# Tuning a nanobody against tubulin-specific chaperone A

Target, tubulin-specific chaperone A from Russulaceae (possibly a single domain of it): MSDSAATRRQLKIKAGVVKRYQKELALYRTEVVENERKLRSFTDTAASTNEGESWDVRNAASLVRESENMVRDTTTRLERAAGELEDLLKSAKRNAELEQDPQLRNAETVLAAVSSA

Starting nanobody: QVKLEESGGGSVQTGGSLRLTCAASGRTFRLYAVGWFRQAPGKEREFVSGINWGDDSTGYADSVKGRFTISRDNAKNTVDLQMNSLKPEDTAIYYCAALVVGTIRPDPSAYDYWGQGTQVTVSS

Predicted structure:
């Protein structure tokens, strides 16, 4: 197996990891929004009825906290994965055989998506 | 780890303007909420302004509304606070803070990363 083939395979793998964490981050951010809506709803109901709905409020608050932690964890993992892909990309660009390779261009696209709006 | 660095502080007369910049390291800074906080001597840190991830919607403390404007430049990895019509009561150390969750909060304890602060002094 050539050195170029090994590098091409690693570019594909590491770009895939970055893309997966981006998708996971979007899902967890959606969960935070949904869990905050539930917490507001239970909090409003508890205030208006003045009844023992503390379990629903506590459960909803726990879900907000858990989904927020998943956002933090996933963002940390995304930062690490993007850094590893960037380091590999720098190395791969020194190889003339890879300069126009589709996997090198894909890695550039994946990294640009992490950095831009 | 995100590193934050504030710049643009200094001394100015009442009615003057300053522009603070928070520069960040890291590829995911655009995904964070960013807040500006300030702390005057003998007082608690208080929320000044913030900008949400994504749509860059903003929030302001009542005491600065209409005078301060927050903006984000994702290409430069910076968040700026334009401070106009400065008053002596704006004198404080100003801190930039980032919140990975992405939605601004007025509570400083919610924020994950902090800069070291920059002094703003407004004289009479």
């Amino acid at each position: 197996m050539s050195d170029s083939a090994a590098t091409r395979r690693q570019l594909k793998i590491k770009a895939g990891v970055v893309k997966r964490y981006q998708k996971e981050l979007a899902l967890y951010r959606t969960e935070v929004v949904e869990n905050e809506r539930k917490l507001r709803s239970f909090t409003d109901t508890a205030a208006s009825t003045n009844e023992g709905e503390s379990w629903d409020v506590r459960n909803a608050a726990s879900l907000v906290r858990e989904s927020e932690n998943m956002v933090r964890d996933t963002t940390t993992r995304l930062e690490r994965a993007a850094g590893e892909l960037e380091d590999l990309l720098k190395s791969a660009k020194r190889n003339a055989e890879l300069e126009q390779d589709p996997q090198l261009r894909n890695a550039e696209t994946v990294l640009a998506a992490v950095s831009s709006a | 780890q995100v590193k934050l660095e504030e710049s643009g502080g200094g001394s100015v007369q009442t009615g003057g303007s300053l522009r603070l910049t928070c520069a960040a390291s890291g590829r995911t800074f655009r995904l964070y909420a960013v807040g500006w906080f300030r702390q005057a001597p003998g007082k608690e840190r208080e929320f000044v302004s913030g900008i949400n991830w994504g749509d860059d919607s903003t929030g302001y403390a009542d005491s600065v509304k209409g005078r301060f404007t927050i903006s984000r430049d994702n290409a430069k990895n910076t968040v700026d606070l334009q401070m106009n019509s400065l008053k002596p009561e704006d004198t404080a150390i100003y801190y930039c803070a980032a919140l990975v969750v992405g939605t601004i909060r007025p509570d400083p304890s919610a924020y994950d990363y902090w800069g070291q602060g920059t002094q703003v002094t407004v004289s009479s």

The site lies on the target's helices and reaches its C-terminal end. The nanobody's CDR1 loop sits around target E79, CDR2 touches target R29, and CDR3 covers the stretch from target E68 to T75. Numbering runs sequentially along each chain and follows no antibody scheme. Every structure and every change in affinity described here is a computational estimate, not a measurement.

## 1. T28F

Problem: Binder T28, in CDR1, becomes a large aromatic residue. What does T28F do?

Solution: Predicted affinity rises, and this design becomes the current lead. Threonine lies against target L78 and E79 and hydrogen-bonds to E79. Phenylalanine gives up that bond and the L78 contact, but spans target E79, A82 and V114. The broader nonpolar contact probably outweighs the losses, which include binder Y32's contact with target T75.

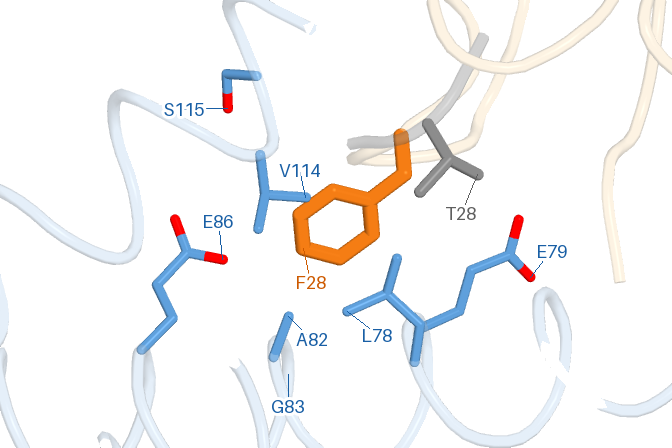
T28F near target L78, E79, A82 and V114, with the old side chain gray, the new one orange and target residues blue. Only one of the repeated predictions is pictured each time, with dashes for its possible hydrogen bonds; some don't hold up in repeat predictions, and the text doesn't count them.

## 2. L99E

Problem: How does the design fare when L99E puts an acid in CDR3?

Solution: Predicted affinity falls, so leucine stays. L99 only grazes target R72, and glutamate, despite its complementary charge, finds no lasting partner on the target. A new contact between binder V101 and target V32 does not compensate. A nearby opposite charge does not guarantee a salt bridge.

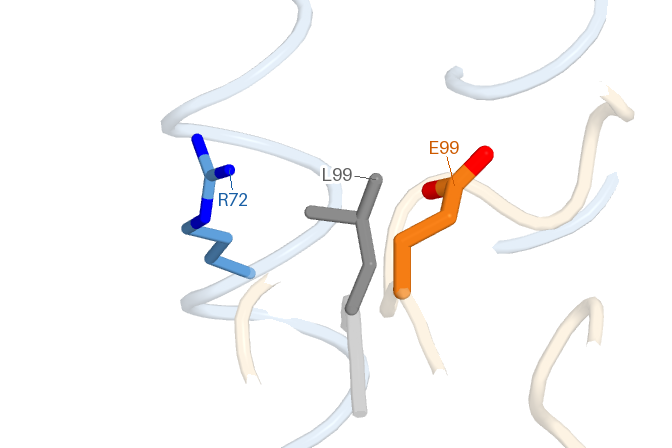
L99E beside target R72.

## 3. R27L

Problem: R27L trades a positive CDR1 side chain for a nonpolar one. What follows?

Solution: Predicted affinity rises, making T28F/R27L the current lead. Arginine rests against target G83 and E86 and forms a salt bridge with E86, whereas leucine merely brushes target E79.

The benefit seems to come through the neighbors. Binder F28 gains a backbone hydrogen bond to target E79, and binder R30 now bonds to the backbone of target A113 and V114 instead of S115. Binder V101 loses a backbone bond to target R29, but CDR1 may be better seated overall.

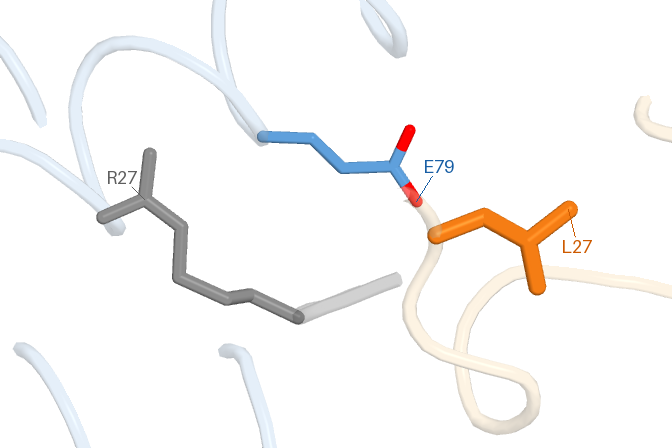
R27L near target E79, with the old binder overlaid on the new pose.

## 4. L31E

Problem: What happens when L31E brings a negative charge into CDR1?

Solution: Predicted affinity falls sharply, and the edit is dropped. Leucine lies against target T75 and E79 while its backbone hydrogen-bonds to target R29. The variant cannot be placed reliably, so its contacts are unknown. Repulsion from target E79 and lost nonpolar packing are plausible causes.

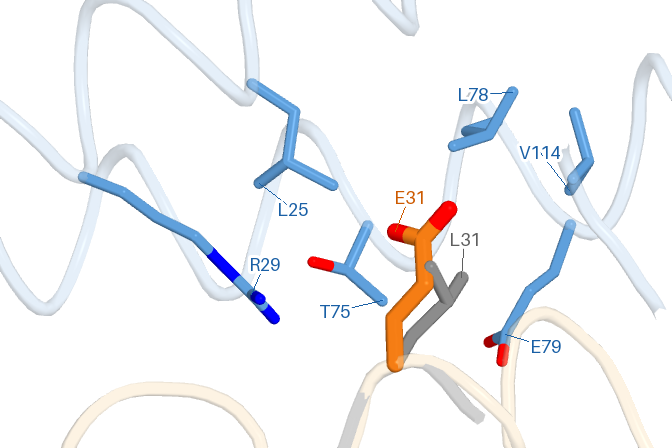
L31E overlaid on the earlier design's pose, among target R29, T75, L78 and E79.

## 5. R30K

Problem: R30K exchanges one positive CDR1 residue for another. Does it matter?

Solution: Predicted affinity falls, and arginine is retained. R30 hydrogen-bonds to the backbone of target A113, V114 and A117 and lies along S115 to A117. Lysine contacts only target S116, bonding to its backbone, although binder L31 gains target L78. Arginine's branched guanidinium group can probably serve several backbone carbonyls in a way that lysine's single amine cannot.

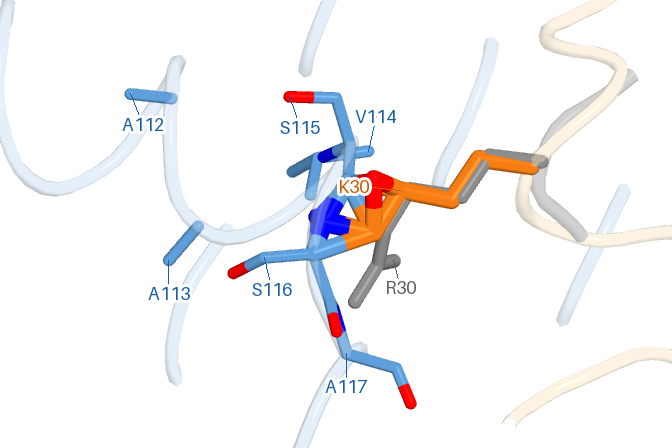
R30K beside target residues A112 to A117.

## 6. D112W

Problem: How does D112W, which replaces a CDR3 acid with a large ring, affect the design?

Solution: There is a large fall in predicted affinity, so aspartate remains. Binder D112 forms a salt bridge with target R72, which tryptophan cannot reproduce. No dependable pose emerges for the variant, leaving the lost charge and the added bulk as possible explanations.

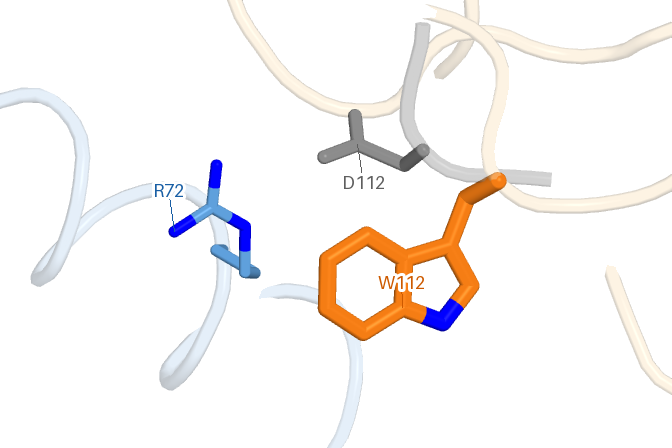
D112W next to target R72.

## 7. L27F

Problem: What does an aromatic ring do at CDR1 position 27, in L27F?

Solution: Predicted affinity falls, and the current lead stands. Both side chains make only glancing contact with target E79, so their own contacts do not explain the result. Binder L31 loses its contact with target T75, which may reflect a shift in the loop.

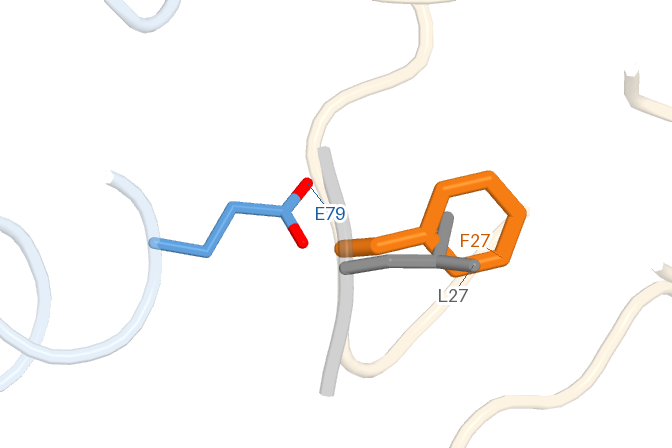
L27F near target E79.

## 8. R30G

Problem: R30G removes a CDR1 side chain altogether. Which way does the prediction move?

Solution: The edit brings a fall in predicted affinity and is discarded. Glycine skims target S115 and A117 and makes none of arginine's bonds to the target backbone. Binder F28 also loses target S115. Elsewhere, binder L31 gains target L78 and V114, and framework N74 bonds to the backbone of target S115, but these apparently cannot replace the arginine.

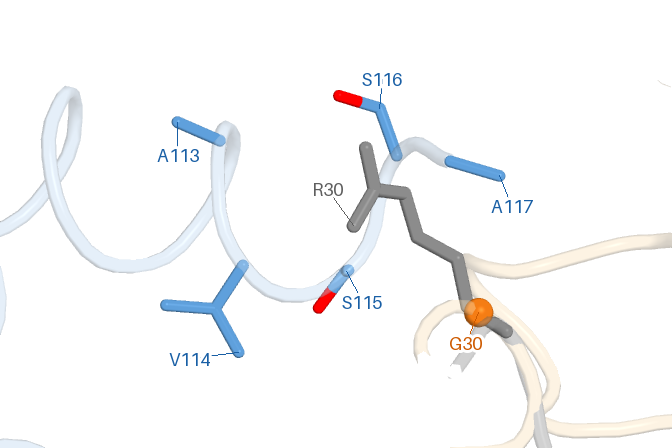
R30G alongside target residues A113 to A117.

## 9. W53R

Problem: In CDR2, W53R swaps an aromatic residue for a positive one. What is the effect?

Solution: Predicted affinity rises, and the current lead is now T28F/R27L/W53R. Both side chains lie against target R29, and arginine brings like charges together, so the local contacts do not explain the gain. Meanwhile binder V101 gains target V71 and R72, and binder R105 loses its salt bridge with target E36. A better fit of CDR3 is one possible reason.

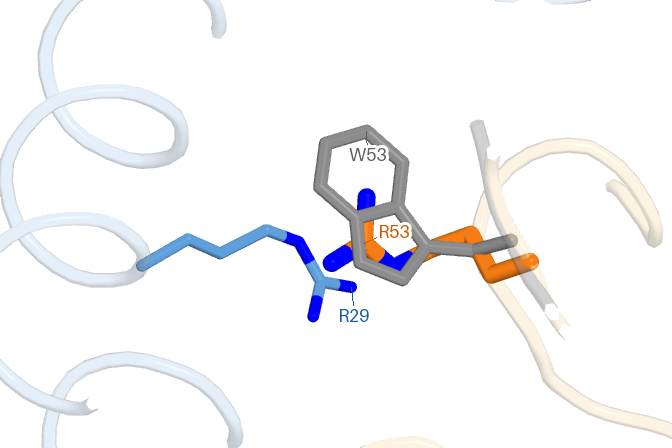
W53R beside target R29.

## 10. L27K

Problem: L27K returns a positive charge to CDR1 position 27. How does it compare with the current lead?

Solution: Predicted affinity falls steeply, so leucine is kept. In place of leucine's faint contact with target E79, lysine forms a salt bridge with target D87, close to the like charge of target K90. Binder F28 loses its backbone bond to target E79 and its contact with S115, and binder R30 loses its bond to target A113. The new pairing appears to come at the expense of the loop's seating.

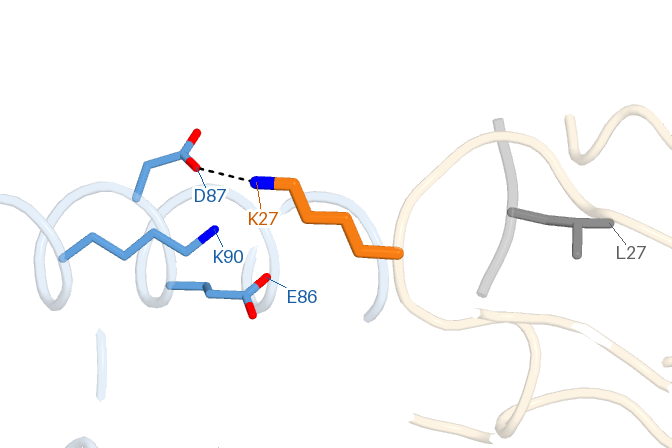
L27K near target E86, D87 and K90, with the old binder superimposed on the new pose.

## 11. V101Y

Problem: What comes of enlarging a CDR3 side chain with V101Y?

Solution: Predicted affinity falls a long way, and the edit is not kept. Valine nestles against target E68, V71 and R72. The tyrosine variant has no trustworthy placement, so crowding against this helix is a reasonable but unconfirmed explanation.

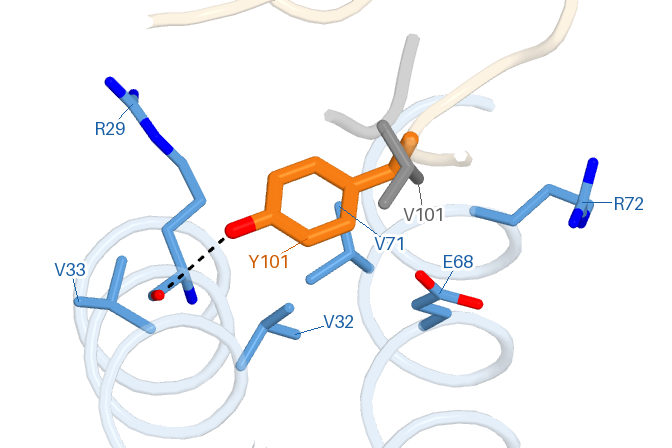
V101Y among target R29, V32, E68, V71 and R72.

## 12. L27D

Problem: How does a negative charge fare at CDR1 position 27, in L27D?

Solution: With aspartate, predicted affinity falls, leaving the current lead unchanged. Where leucine grazes target E79, aspartate sits against the similarly charged target E86. Binder F28 and R30 gain contacts with target L111, and binder L31 with target V114, but F28 and R30 suffer the same losses as in L27K. Since opposite charges share those losses, loop displacement may matter more than repulsion.

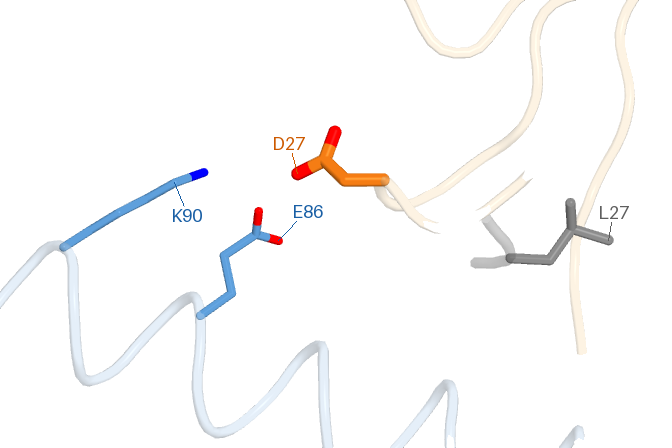
L27D near target E86 and K90, with the old binder placed on the new pose.

## 13. R30L

Problem: R30L makes CDR1 position 30 hydrophobic. What is the result?

Solution: Predicted affinity falls sharply, and R30 stays. Leucine touches target V114 and S115, but its side chain cannot donate arginine's hydrogen bonds. Binder F28 loses target S115, binder N74 loses target S116, and binder V100 loses its backbone bond to target R29. Nonpolar contact seems a poor substitute for bonding to the target's backbone here.

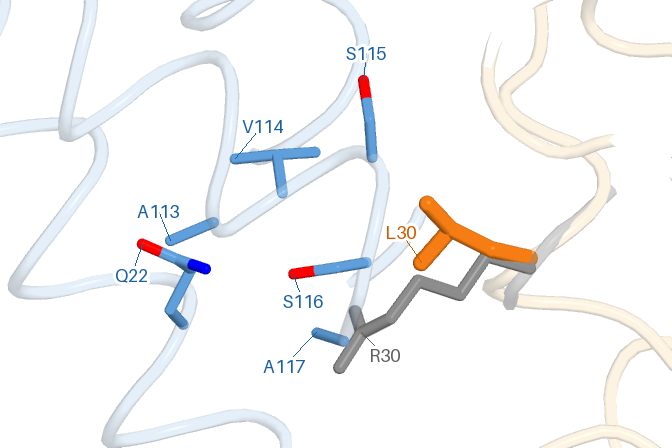
R30L with target Q22 and residues A113 to A117.

## 14. L27Y

Problem: What happens when L27Y places a hydroxyl-bearing ring in CDR1?

Solution: A large fall in predicted affinity rules the edit out. Tyrosine rests on target E86, whereas leucine hardly engages the target. Binder L31 gains target L78, but binder F28 loses its backbone bond to target E79, and binder R30 its bonds to target A113 and V114. Those bonds are probably worth more than the added packing.

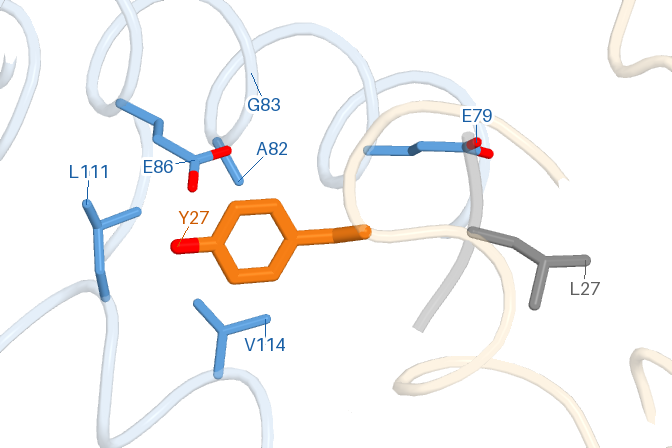
L27Y among target E79, A82, E86 and L111.

## 15. V101I

Problem: V101I lengthens a CDR3 side chain by one carbon. What changes?

Solution: Predicted affinity holds about steady, and the current lead keeps valine. Isoleucine meets the same target residues, E68, V71 and R72. The site appears to accept a slightly larger branched side chain without rewarding it.

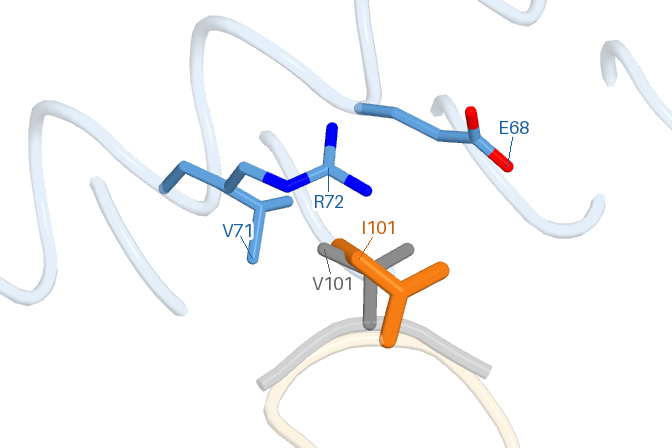
V101I against target E68, V71 and R72.

## 16. L27P

Problem: L27P introduces proline into CDR1. How does the design respond?

Solution: Predicted affinity falls steeply, and proline is set aside. The position's faint contact moves from target E79 to E86. Binder L31 gains target L78, but binder F28 loses its backbone bond to target E79 and its packing against E79 and S115. Proline's restricted backbone may keep the neighboring phenylalanine from settling into place.

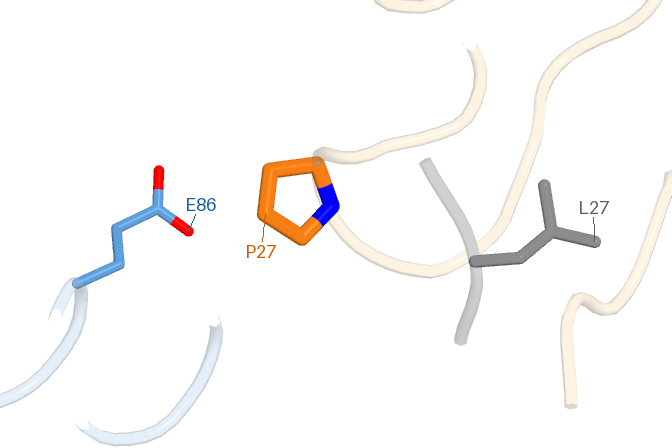
L27P near target E86, with the old binder overlaid on the new pose.

## 17. V101P

Problem: What does proline do in CDR3, as V101P?

Solution: Predicted affinity falls heavily, so valine remains. Proline keeps target E68 and R72, loses V71 and adds a backbone bond to target R29. Binder V100 and D112 gain packing against target V71 and R72, respectively. In CDR1, however, F28 loses its bond to target E79, and R30 its bonds to target A113 and V114. Reshaping one loop may shift how another meets the target.

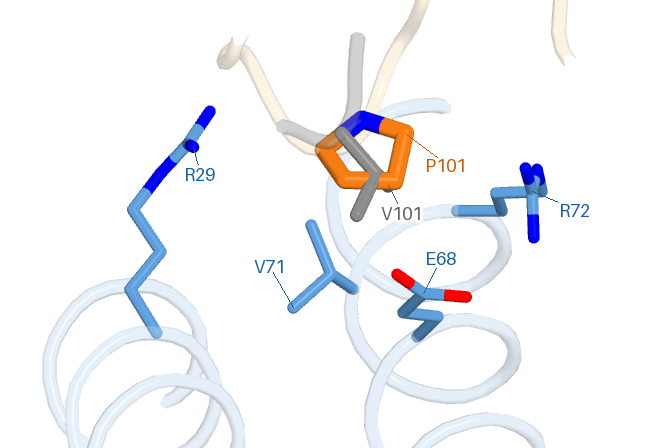
V101P with target R29, E68, V71 and R72.

## 18. G26R

Problem: G26R gives a CDR1 glycine a long, positive side chain. What is the outcome?

Solution: Predicted affinity falls by a wide margin, and glycine stays. Both residues scarcely reach target E79, and no salt bridge forms, so the contacts leave the result unexplained. The loop may need a backbone shape that glycine adopts more easily.

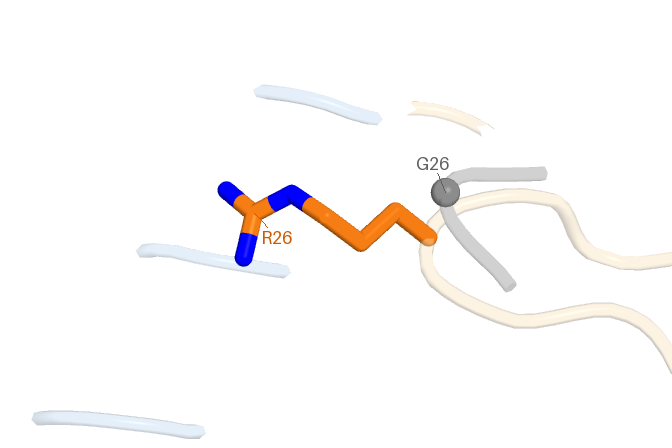
G26R, with no target residue close enough to be drawn.

## The final design

The best design overall is R27L/T28F/W53R. Its predicted affinity is far above that of the start, and its interface is modelled with confidence.

Final sequence: QVKLEESGGGSVQTGGSLRLTCAASGLFFRLYAVGWFRQAPGKEREFVSGINRGDDSTGYADSVKGRFTISRDNAKNTVDLQMNSLKPEDTAIYYCAALVVGTIRPDPSAYDYWGQGTQVTVSS

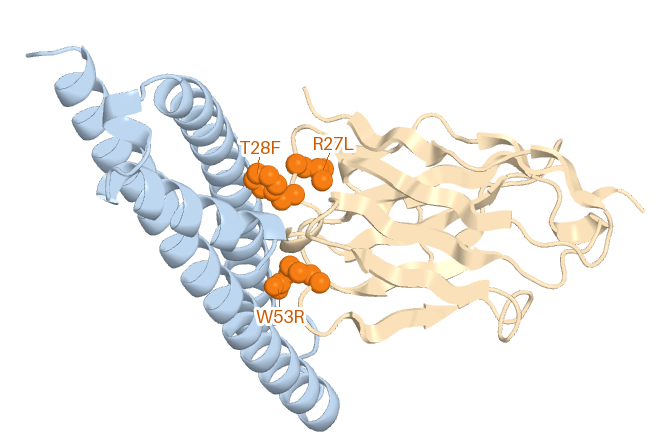
The final complex, with the target pale blue, the binder pale orange and the side chains changed by R27L/T28F/W53R as orange spheres.

## What this target wants from a binder

In CDR1, the predictions favor phenylalanine at 28, covering target E79, A82 and V114, and arginine at 30, hydrogen-bonding to the target's C-terminal backbone. Lysine, glycine and leucine all fall short of that arginine. Nonpolar L31 and aromatic Y32 lie against target T75 and E79, though Y32 is never varied. Glycine at 26 and leucine at 27 are preferred despite minimal contact, probably because they let their neighbors sit well.

In CDR3, the predictions favor a compact branched side chain at 101, valine or isoleucine, against target E68, V71 and R72, and aspartate at 112 to pair with target R72. Binder V100, also unvaried, adds packing and a backbone bond to target R29. In CDR2, arginine at 53 is preferred to tryptophan, for reasons that remain unclear.

The predictions argue against glutamate at binder positions 31 and 99, large rings at 101 and 112, proline at 27 and 101, arginine at 26, and charged or aromatic residues at 27. They repeatedly disfavor new contacts that come at the cost of the hydrogen bonds made by binder F28 and R30.